# A nanobody against a stress-response A/B barrel protein

The surface this nanobody covers runs from a helical stretch, where acidic and hydrophobic side chains lie close together, across a tryptophan-bearing loop to a neighboring strand. It belongs to a bacterial stress-response A/B barrel domain-containing protein.

Target sequence: MLGHYVFFSLHDATPTAIKALIASAEALLAPQEGIVFFGIGPRTEDLNRAVNDTQFDVGLQIVFSDRTAHDRYQEVPDHLKFIEQNKENWSKIRVFDVDLPDHHLPSSKA

Starting nanobody: EVQLVESGGGLVQAGGSLRLSCVASGITLEGRYTAWYRQPPGNERDWVATIVRRALYYADSVKGRFTVSRDNAKNTLYLQMNSLEPEDTATYYCWDLPELIWGQGTLVTVSS

This is the structural model for those sequences.
């Protein structure tokens, strides 16, 4: 599996703008084939210890079944549409990709 | 320092061709989401073409006339523009995700 984590910093970080980004990702990204887990949400504001990186507004977490699913996701038209709809409000993007062994997933319904 | 530098613009007559280049430094373009945009005089910046891995996308106004490509050895993005029309007159920019950076632009003027 591949974990794909994206942290967005926004020019306009109002609740309305954050909600719009989340809705766009849920509509265009979440339905994509090969996603095992999809999560997106605003930064948890009251978790601000010294070890917390608080320099982002919205966090996106996707776990893909394999590298092929990740690569296909990057190329689909709805990924382009998501970028074009939202990129003008992005001040910074940080992307982290990690290799995940399959045994980290909960047992599926056998 | 991450930089994108466009070149290859100039004056061309309608029906002509130009090839634009965008040379990247500080990043490797291979596999990235990289795009061409254009800003006509007095107008907003419009999307032209995108390359991401092997996938290519074009605005309807340029399909069949423009081709985006990447030379990984030269770390360079290209836009081949054929059958140019006066409406293609604009400053052309390249843009990169996730760096969210623009180049300085290269001016293309298409005369009738």
């Amino acid at each position: 599996m591949l974990g794909h984590y994206v942290f967005f910093s926004l020019h306009d970080a109002t609740p309305t703008a954050i909600k719009a980004l989340i809705a766009s990702a849920e509509a265009l990204l979440a339905p994509q084939e090969g996603i095992v887990f999809f999560g997106i949400g605003p930064r948890t504001e009251d978790l601000n210890r010294a070890v917390n990186d608080t320099q982002f507004d919205v966090g996106l977490q996707i776990v893909f079944s394999d590298r092929t699913a990740h690569d296909r996701y990057q190329e689909v038209p709805d990924h382009l549409k998501f970028i074009e709809q939202n990129k003008e409000n992005w001040s910074k993007i940080r992307v982290f990709d990690v290799d995940l062994p399959d045994h980290h997933l909960p047992s599926s319904k056998a | 320092e991450v930089q994108l530098v466009e070149s290859g613009g100039g004056l061309v007559q309608a029906g002509g061709s130009l090839r634009l280049s965008c040379v990247a430094s500080g990043i490797t373009l291979e596999g990235r989401y990289t795009a061409w945009y254009r800003q006509p005089p007095g107008n907003e910046r419009d999307w032209v073409a995108t390359i991401v891995r092997r996938a290519l996308y074009y605005a309807d106004s340029v399909k069949g006339r423009f081709t985006v490509s990447r030379d990984n050895a030269k770390n360079t993005l290209y836009l081949q523009m054929n059958s140019l029309e006066p409406e293609d007159t604009a400053t052309y920019y390249c843009w990169d995700l996730p760096e969210l950076i623009w180049g300085q632009g290269t001016l293309v003027t298409v005369s009738s």

Residues are numbered sequentially along each chain, with no antibody numbering scheme. The nanobody's CDR1 and CDR2 loops meet the helical region, as do its framework residues Y37 and W47, while CDR3 reaches toward the strand.

All structures and changes in binding described here are computed, and none is measured. Each mutant is built on the best design so far, the incumbent, and compared with it. Swaps always name nanobody residues.

## CDR2 and CDR1 on the helical surface

In CDR2, A55 rests against the target's E75. What does A55P do?

The mutant is predicted to bind far worse, and the starting design stays. No reliable binding pose emerges, so the cause can only be inferred. Proline restricts the backbone and lacks an amide hydrogen, which may disturb the loop beside E75.

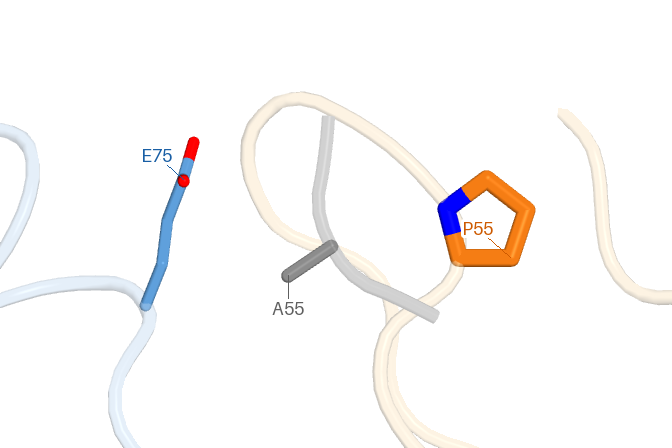
A55P is superimposed on the incumbent's pose near target E75, with the old side chain gray, the new one orange and target residues blue. The close-ups each come from a single predicted structure, whose polar contacts are dashed; only those that persist from model to model count as bonds in the text.

Y33, in CDR1, packs against the target's L80 and I83. How does Y33F compare?

It is far inferior by the score, and its placement on the target is uncertain. Phenylalanine keeps the ring and loses only the hydroxyl, so the hydrophobic contacts do not explain the result. The hydroxyl may have a role they do not reveal.

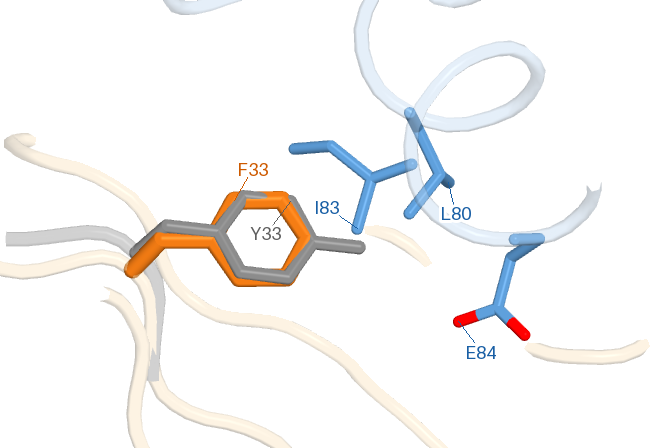
Y33F is shown with target L80, I83 and E84.

What about Y33S, which puts a small polar residue at the same contact with L80 and I83?

This swap is expected to reduce affinity sharply, again without a dependable pose. Serine has a hydroxyl but probably cannot reach far enough to cover these side chains. Y33 stays.

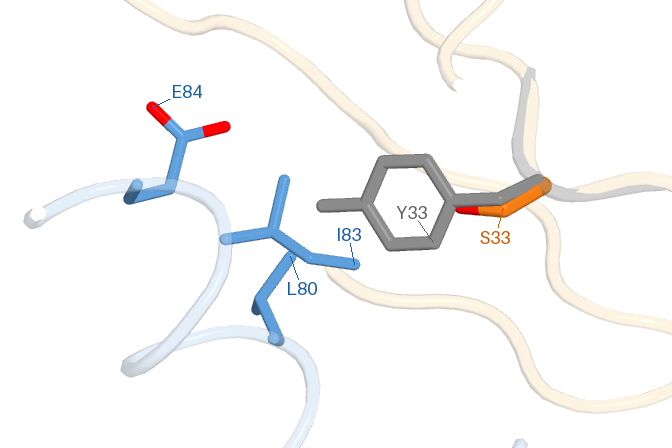
Y33S is overlaid on the incumbent's pose beside target L80, I83 and E84.

## CDR3 at the loop and strand

L100 lies against the target's W90, K92 and I93. What follows from L100W?

The swap is predicted to destabilize the complex severely and is discarded. No trustworthy arrangement is found. A rigid indole may be too large for the space that leucine occupies.

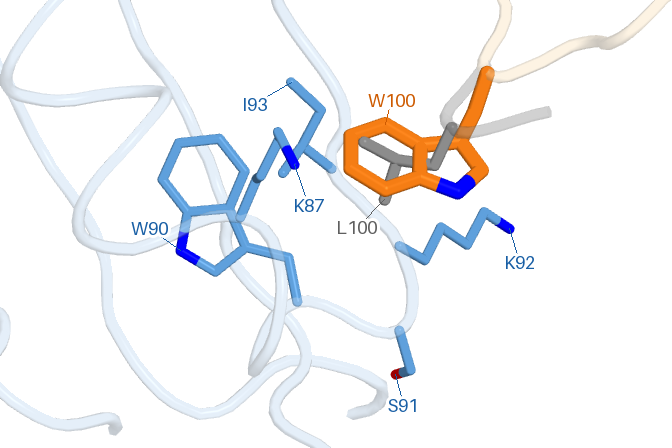
L100W appears with target K87, W90, S91, K92 and I93.

Nearby, L97 touches the target's I83 and W90. How does L97W fare?

This mutant is predicted to bind better and becomes the incumbent. W97 keeps both contacts and extends to the target's I93 and V95. The broad ring probably covers more of the hydrophobic patch between helix and strand.

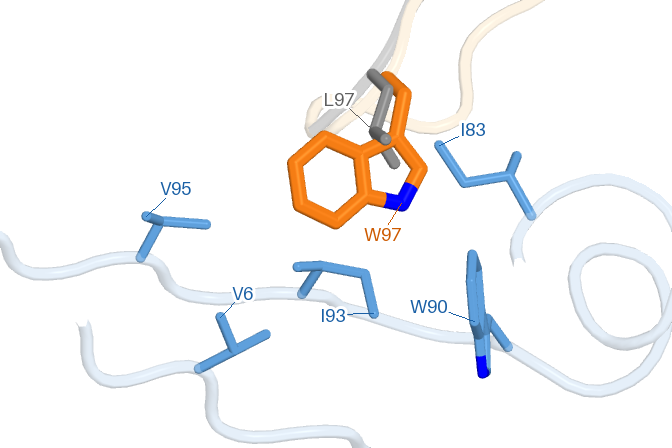
L97W is shown among target V6, I83, W90, I93 and V95.

## The acidic patch and the flanking contacts

With W97 in place, A55 still sits against the target's E75. What is the effect of A55Y?

Affinity is expected to fall steeply, so alanine stays. The mutant has no credible pose, and one possibility is that a large ring crowds the meeting of CDR2 and E75.

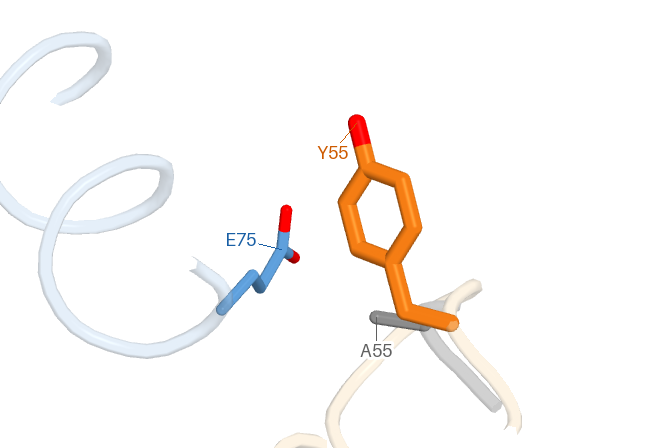
A55Y is drawn next to target E75.

R53, in CDR2, packs against the target's D71 and E75 and forms salt bridges to both. What happens with R53S?

The mutant is far inferior by the score and is dropped. S53 still touches E75 and hydrogen-bonds to it, but the salt bridges and the D71 contact are gone. A short, neutral side chain seems a poor substitute for a long, positive one that spans both carboxylates.

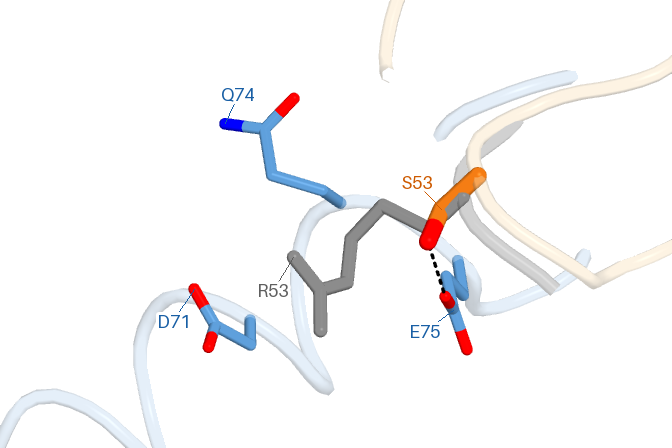
R53S is shown with target D71, Q74 and E75.

In CDR3, P98 contacts I93 and V95 on the target's strand. How does P98L perform?

It is predicted to bind much worse, with no convincing pose, and P98 remains. Leucine is also hydrophobic, so the loss may concern shape: proline could be holding CDR3 in a bend that fits the strand.

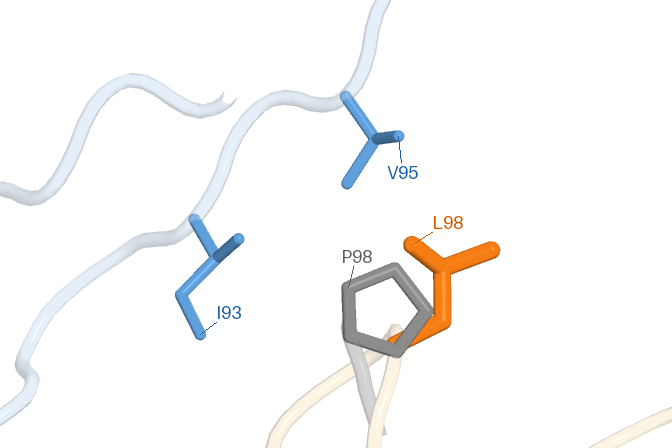
P98L appears beside target I93 and V95.

Methionine is long, flexible and unbranched. What does A55M do at the contact with the target's E75?

The swap is predicted to destabilize the complex, though less than proline or tyrosine did, and it is not kept. M55 still packs on E75, but other contacts shift. The nanobody's V52 moves from target Q74 to E75, its R54 trades a backbone hydrogen bond to E75 for a salt bridge, and its W97 loses target V95. The extra bulk appears to nudge the nanobody out of position, and the new salt bridge does not compensate.

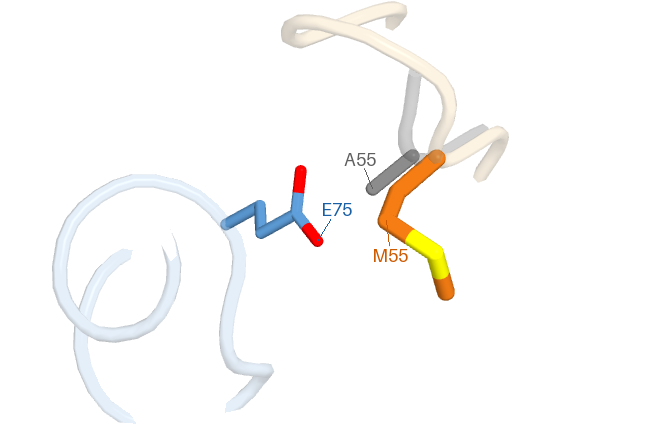
A55M is shown against target E75.

Y57, in CDR2, packs on the target's P77 and L80 and hydrogen-bonds to the backbone of E75. Where does Y57T leave the design?

It is far inferior by the score, so the incumbent stands. No pose can be trusted, but threonine is probably too short to replace the ring across P77 and L80.

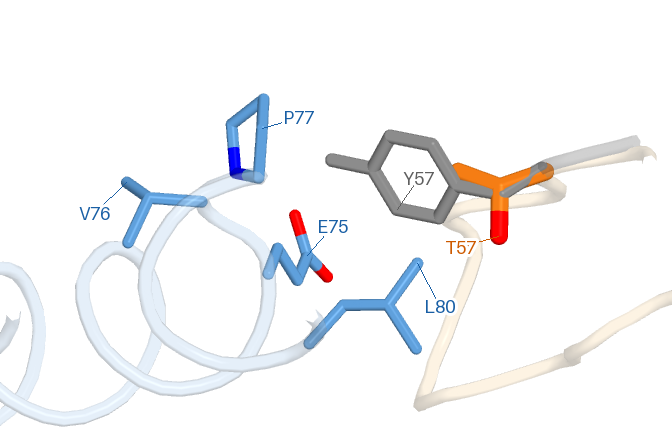
Y57T is drawn with target E75, V76, P77 and L80.

In the incumbent, L100 touches the target's W90, S91, K92 and I93. What comes of L100K?

A large drop in affinity is expected, and the swap is set aside. The binding geometry is unresolved. Lysine would bring a positive charge near K92 and replace a branched hydrophobic group, and either change could be costly.

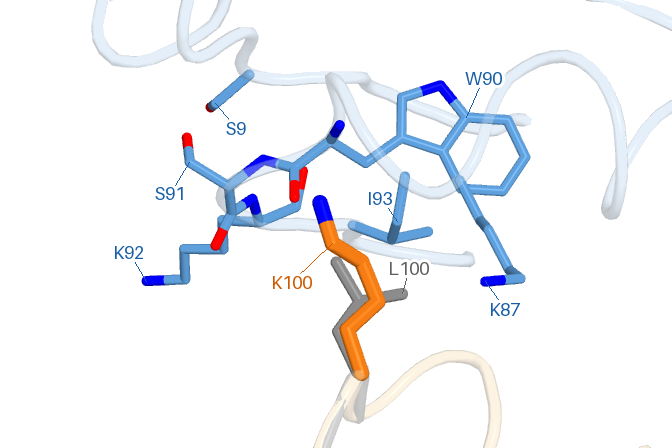
L100K is superimposed on the incumbent's pose with target S9, K87, W90, S91, K92 and I93.

Y57 meets the target's E75 backbone, P77 and L80, while L100 lies along W90 through I93. How does Y57P/L100P fare?

The double mutant is predicted to bind far worse and yields no reliable pose. Each proline removes a packing side chain and constrains the backbone, so the blame cannot be assigned to one. Neither is carried forward.

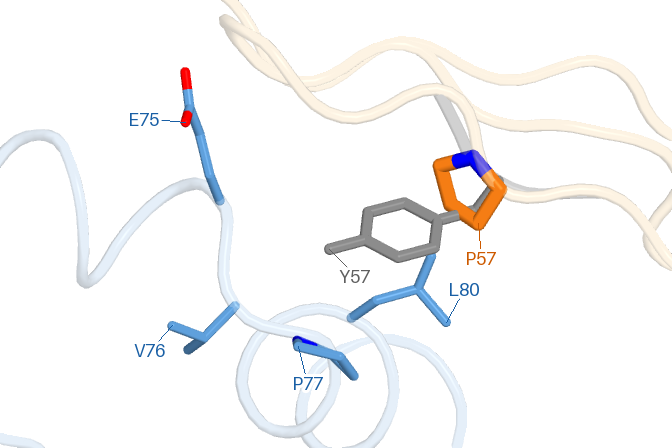
Y57P, from the double mutant, is overlaid on the incumbent's pose near target E75, V76, P77 and L80.

Y33 covers the target's L80 and I83, and R53 pairs with D71 and E75. What does Y33F/R53H do?

The pair is predicted to destabilize the complex greatly and is rejected, with no well-defined pose. Histidine is shorter than arginine and mostly neutral, so it is unlikely to keep the salt bridges. However, Y33F already did badly alone, which leaves the share of R53H unknown.

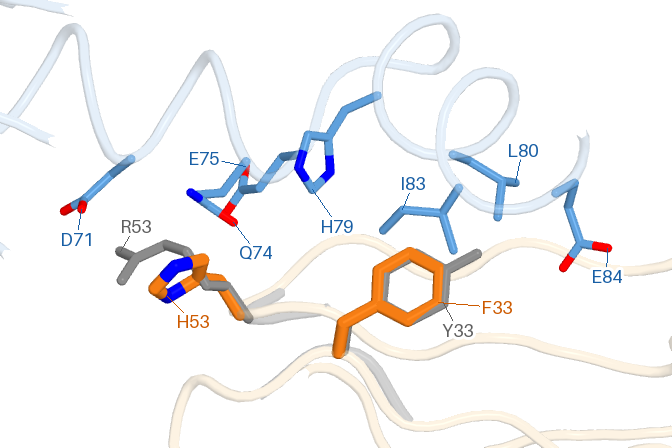
Y33F/R53H is shown with target D71, Q74, E75, H79, L80, I83 and E84.

## Aromatic side chains and their neighbors

Y57 still packs on the target's P77 and L80, with a hydrogen bond to the E75 backbone. How does Y57F compare?

It is superior by the score, and the incumbent now carries Y57F and L97W. F57 keeps the packing on P77 and L80 but loses the hydrogen bond. Together with the threonine result, this suggests that the ring is what matters here. The hydroxyl's bond may not repay the cost of shedding water.

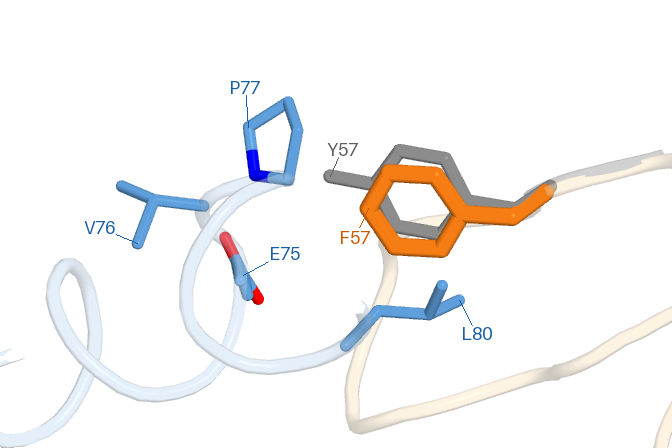
Y57F appears with target E75, V76, P77 and L80.

What happens when Y33W puts a larger ring against the target's L80 and I83?

The mutant is expected to lose much of its affinity and has no dependable pose. Y33 stays. Since phenylalanine and serine also do badly, the site may need tyrosine's particular combination of size and hydroxyl position.

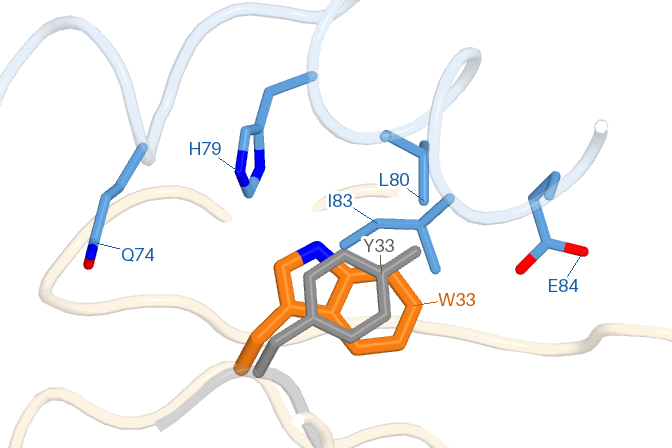
Y33W is drawn among target Q74, H79, L80, I83 and E84.

A55 touches the target's E75, and W97 spans I83, W90, I93 and V95. What is the result of A55R/W97L?

It is far inferior by the score, its pose is uncertain, and both swaps are dropped. W97L undoes an earlier gain, while A55R adds bulk where larger residues have fared poorly. Both may contribute, and any attraction between arginine and E75 does not rescue the pair.

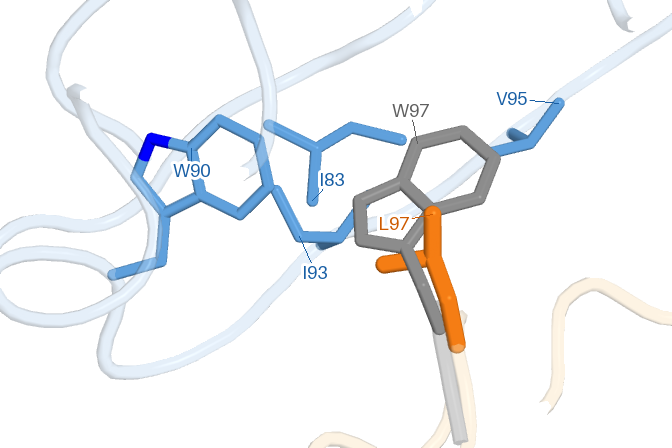
W97L, from the double mutant, is shown with target I83, W90, I93 and V95.

R53 bridges the target's D71 and E75, though in this incumbent it also lies near the target's positively charged R67. L100 packs along W90 through I93. How does R53M/L100N do?

Binding is predicted to be much worse, with no credible pose, so the incumbent holds. Methionine would remove any repulsion from R67 but also the salt bridges, and asparagine puts a polar group at a largely hydrophobic contact. Their effects cannot be separated.

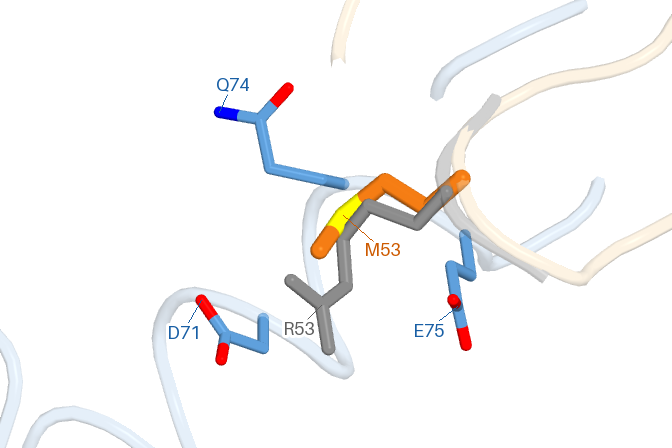
R53M, from the double mutant, appears beside target D71, Q74 and E75.

R54 makes a backbone hydrogen bond to the target's E75, and W97 covers I83, W90, I93 and V95. What does R54H/W97Y do?

The pair is expected to enhance affinity and becomes the incumbent. H54 keeps the backbone bond, which needs no particular side chain. Y97 retains I83, W90 and I93 but gives up V95. These contacts do not explain the gain, and neither swap is tested alone, so the credit belongs to the pair.

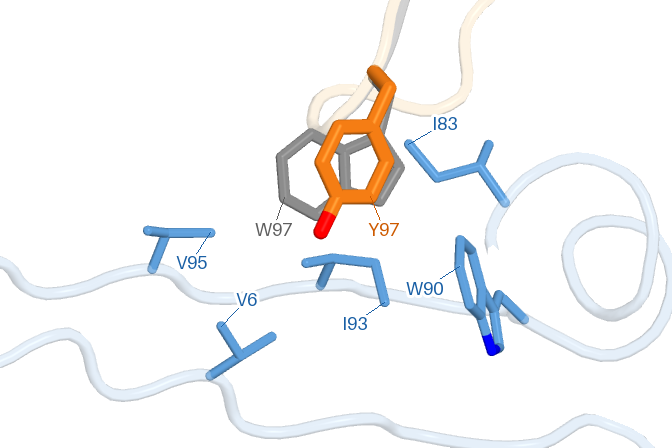
W97Y, from the double mutant, is shown among target V6, I83, W90, I93 and V95.

## The whole interface

The best design overall carries R54H/Y57F/L97Y. It is predicted to bind far better than the starting nanobody, and its interface is modelled with confidence.

Final nanobody: EVQLVESGGGLVQAGGSLRLSCVASGITLEGRYTAWYRQPPGNERDWVATIVRHALFYADSVKGRFTVSRDNAKNTLYLQMNSLEPEDTATYYCWDYPELIWGQGTLVTVSS

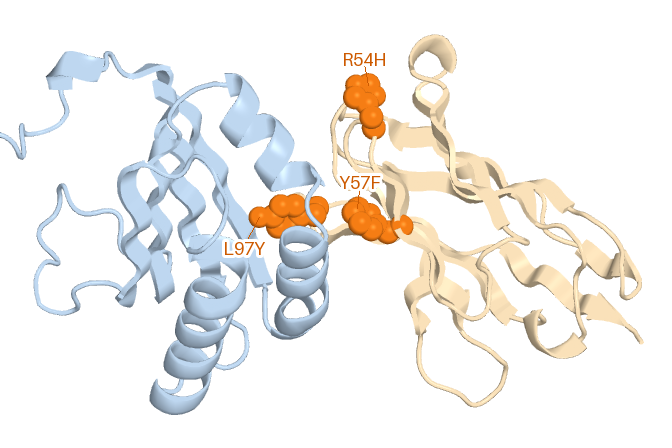
The final complex shows the target in pale blue and the nanobody in pale orange, with side chains that differ from the start as orange spheres.

## What this target wants from a binder

At the target's acidic D71 and E75, the predictions favor a long, positive side chain, supplied by the nanobody's R53. Position 54 contributes through its backbone and accommodates histidine. Position 55 does best as alanine, and proline or bulkier residues there are disfavored.

Along the hydrophobic helical face, they favor aromatic rings chosen for each site: phenylalanine at nanobody position 57 against target P77 and L80, and specifically tyrosine at 33 against L80 and I83. The nanobody's Y37 and W47 contact target E84, and its W95 contacts I83 and K87, but these positions are never varied, so their preferences are unknown.

Toward the target's W90 and the strand, the predictions favor an aromatic residue at nanobody position 97 that reaches I93, either tryptophan or, alongside H54, tyrosine. Proline at 98 and leucine at 100 complete this patch. The changes they disfavor include bulk or positive charge at 100, leucine at 98, and loss of the arginine at 53 or the ring at 57.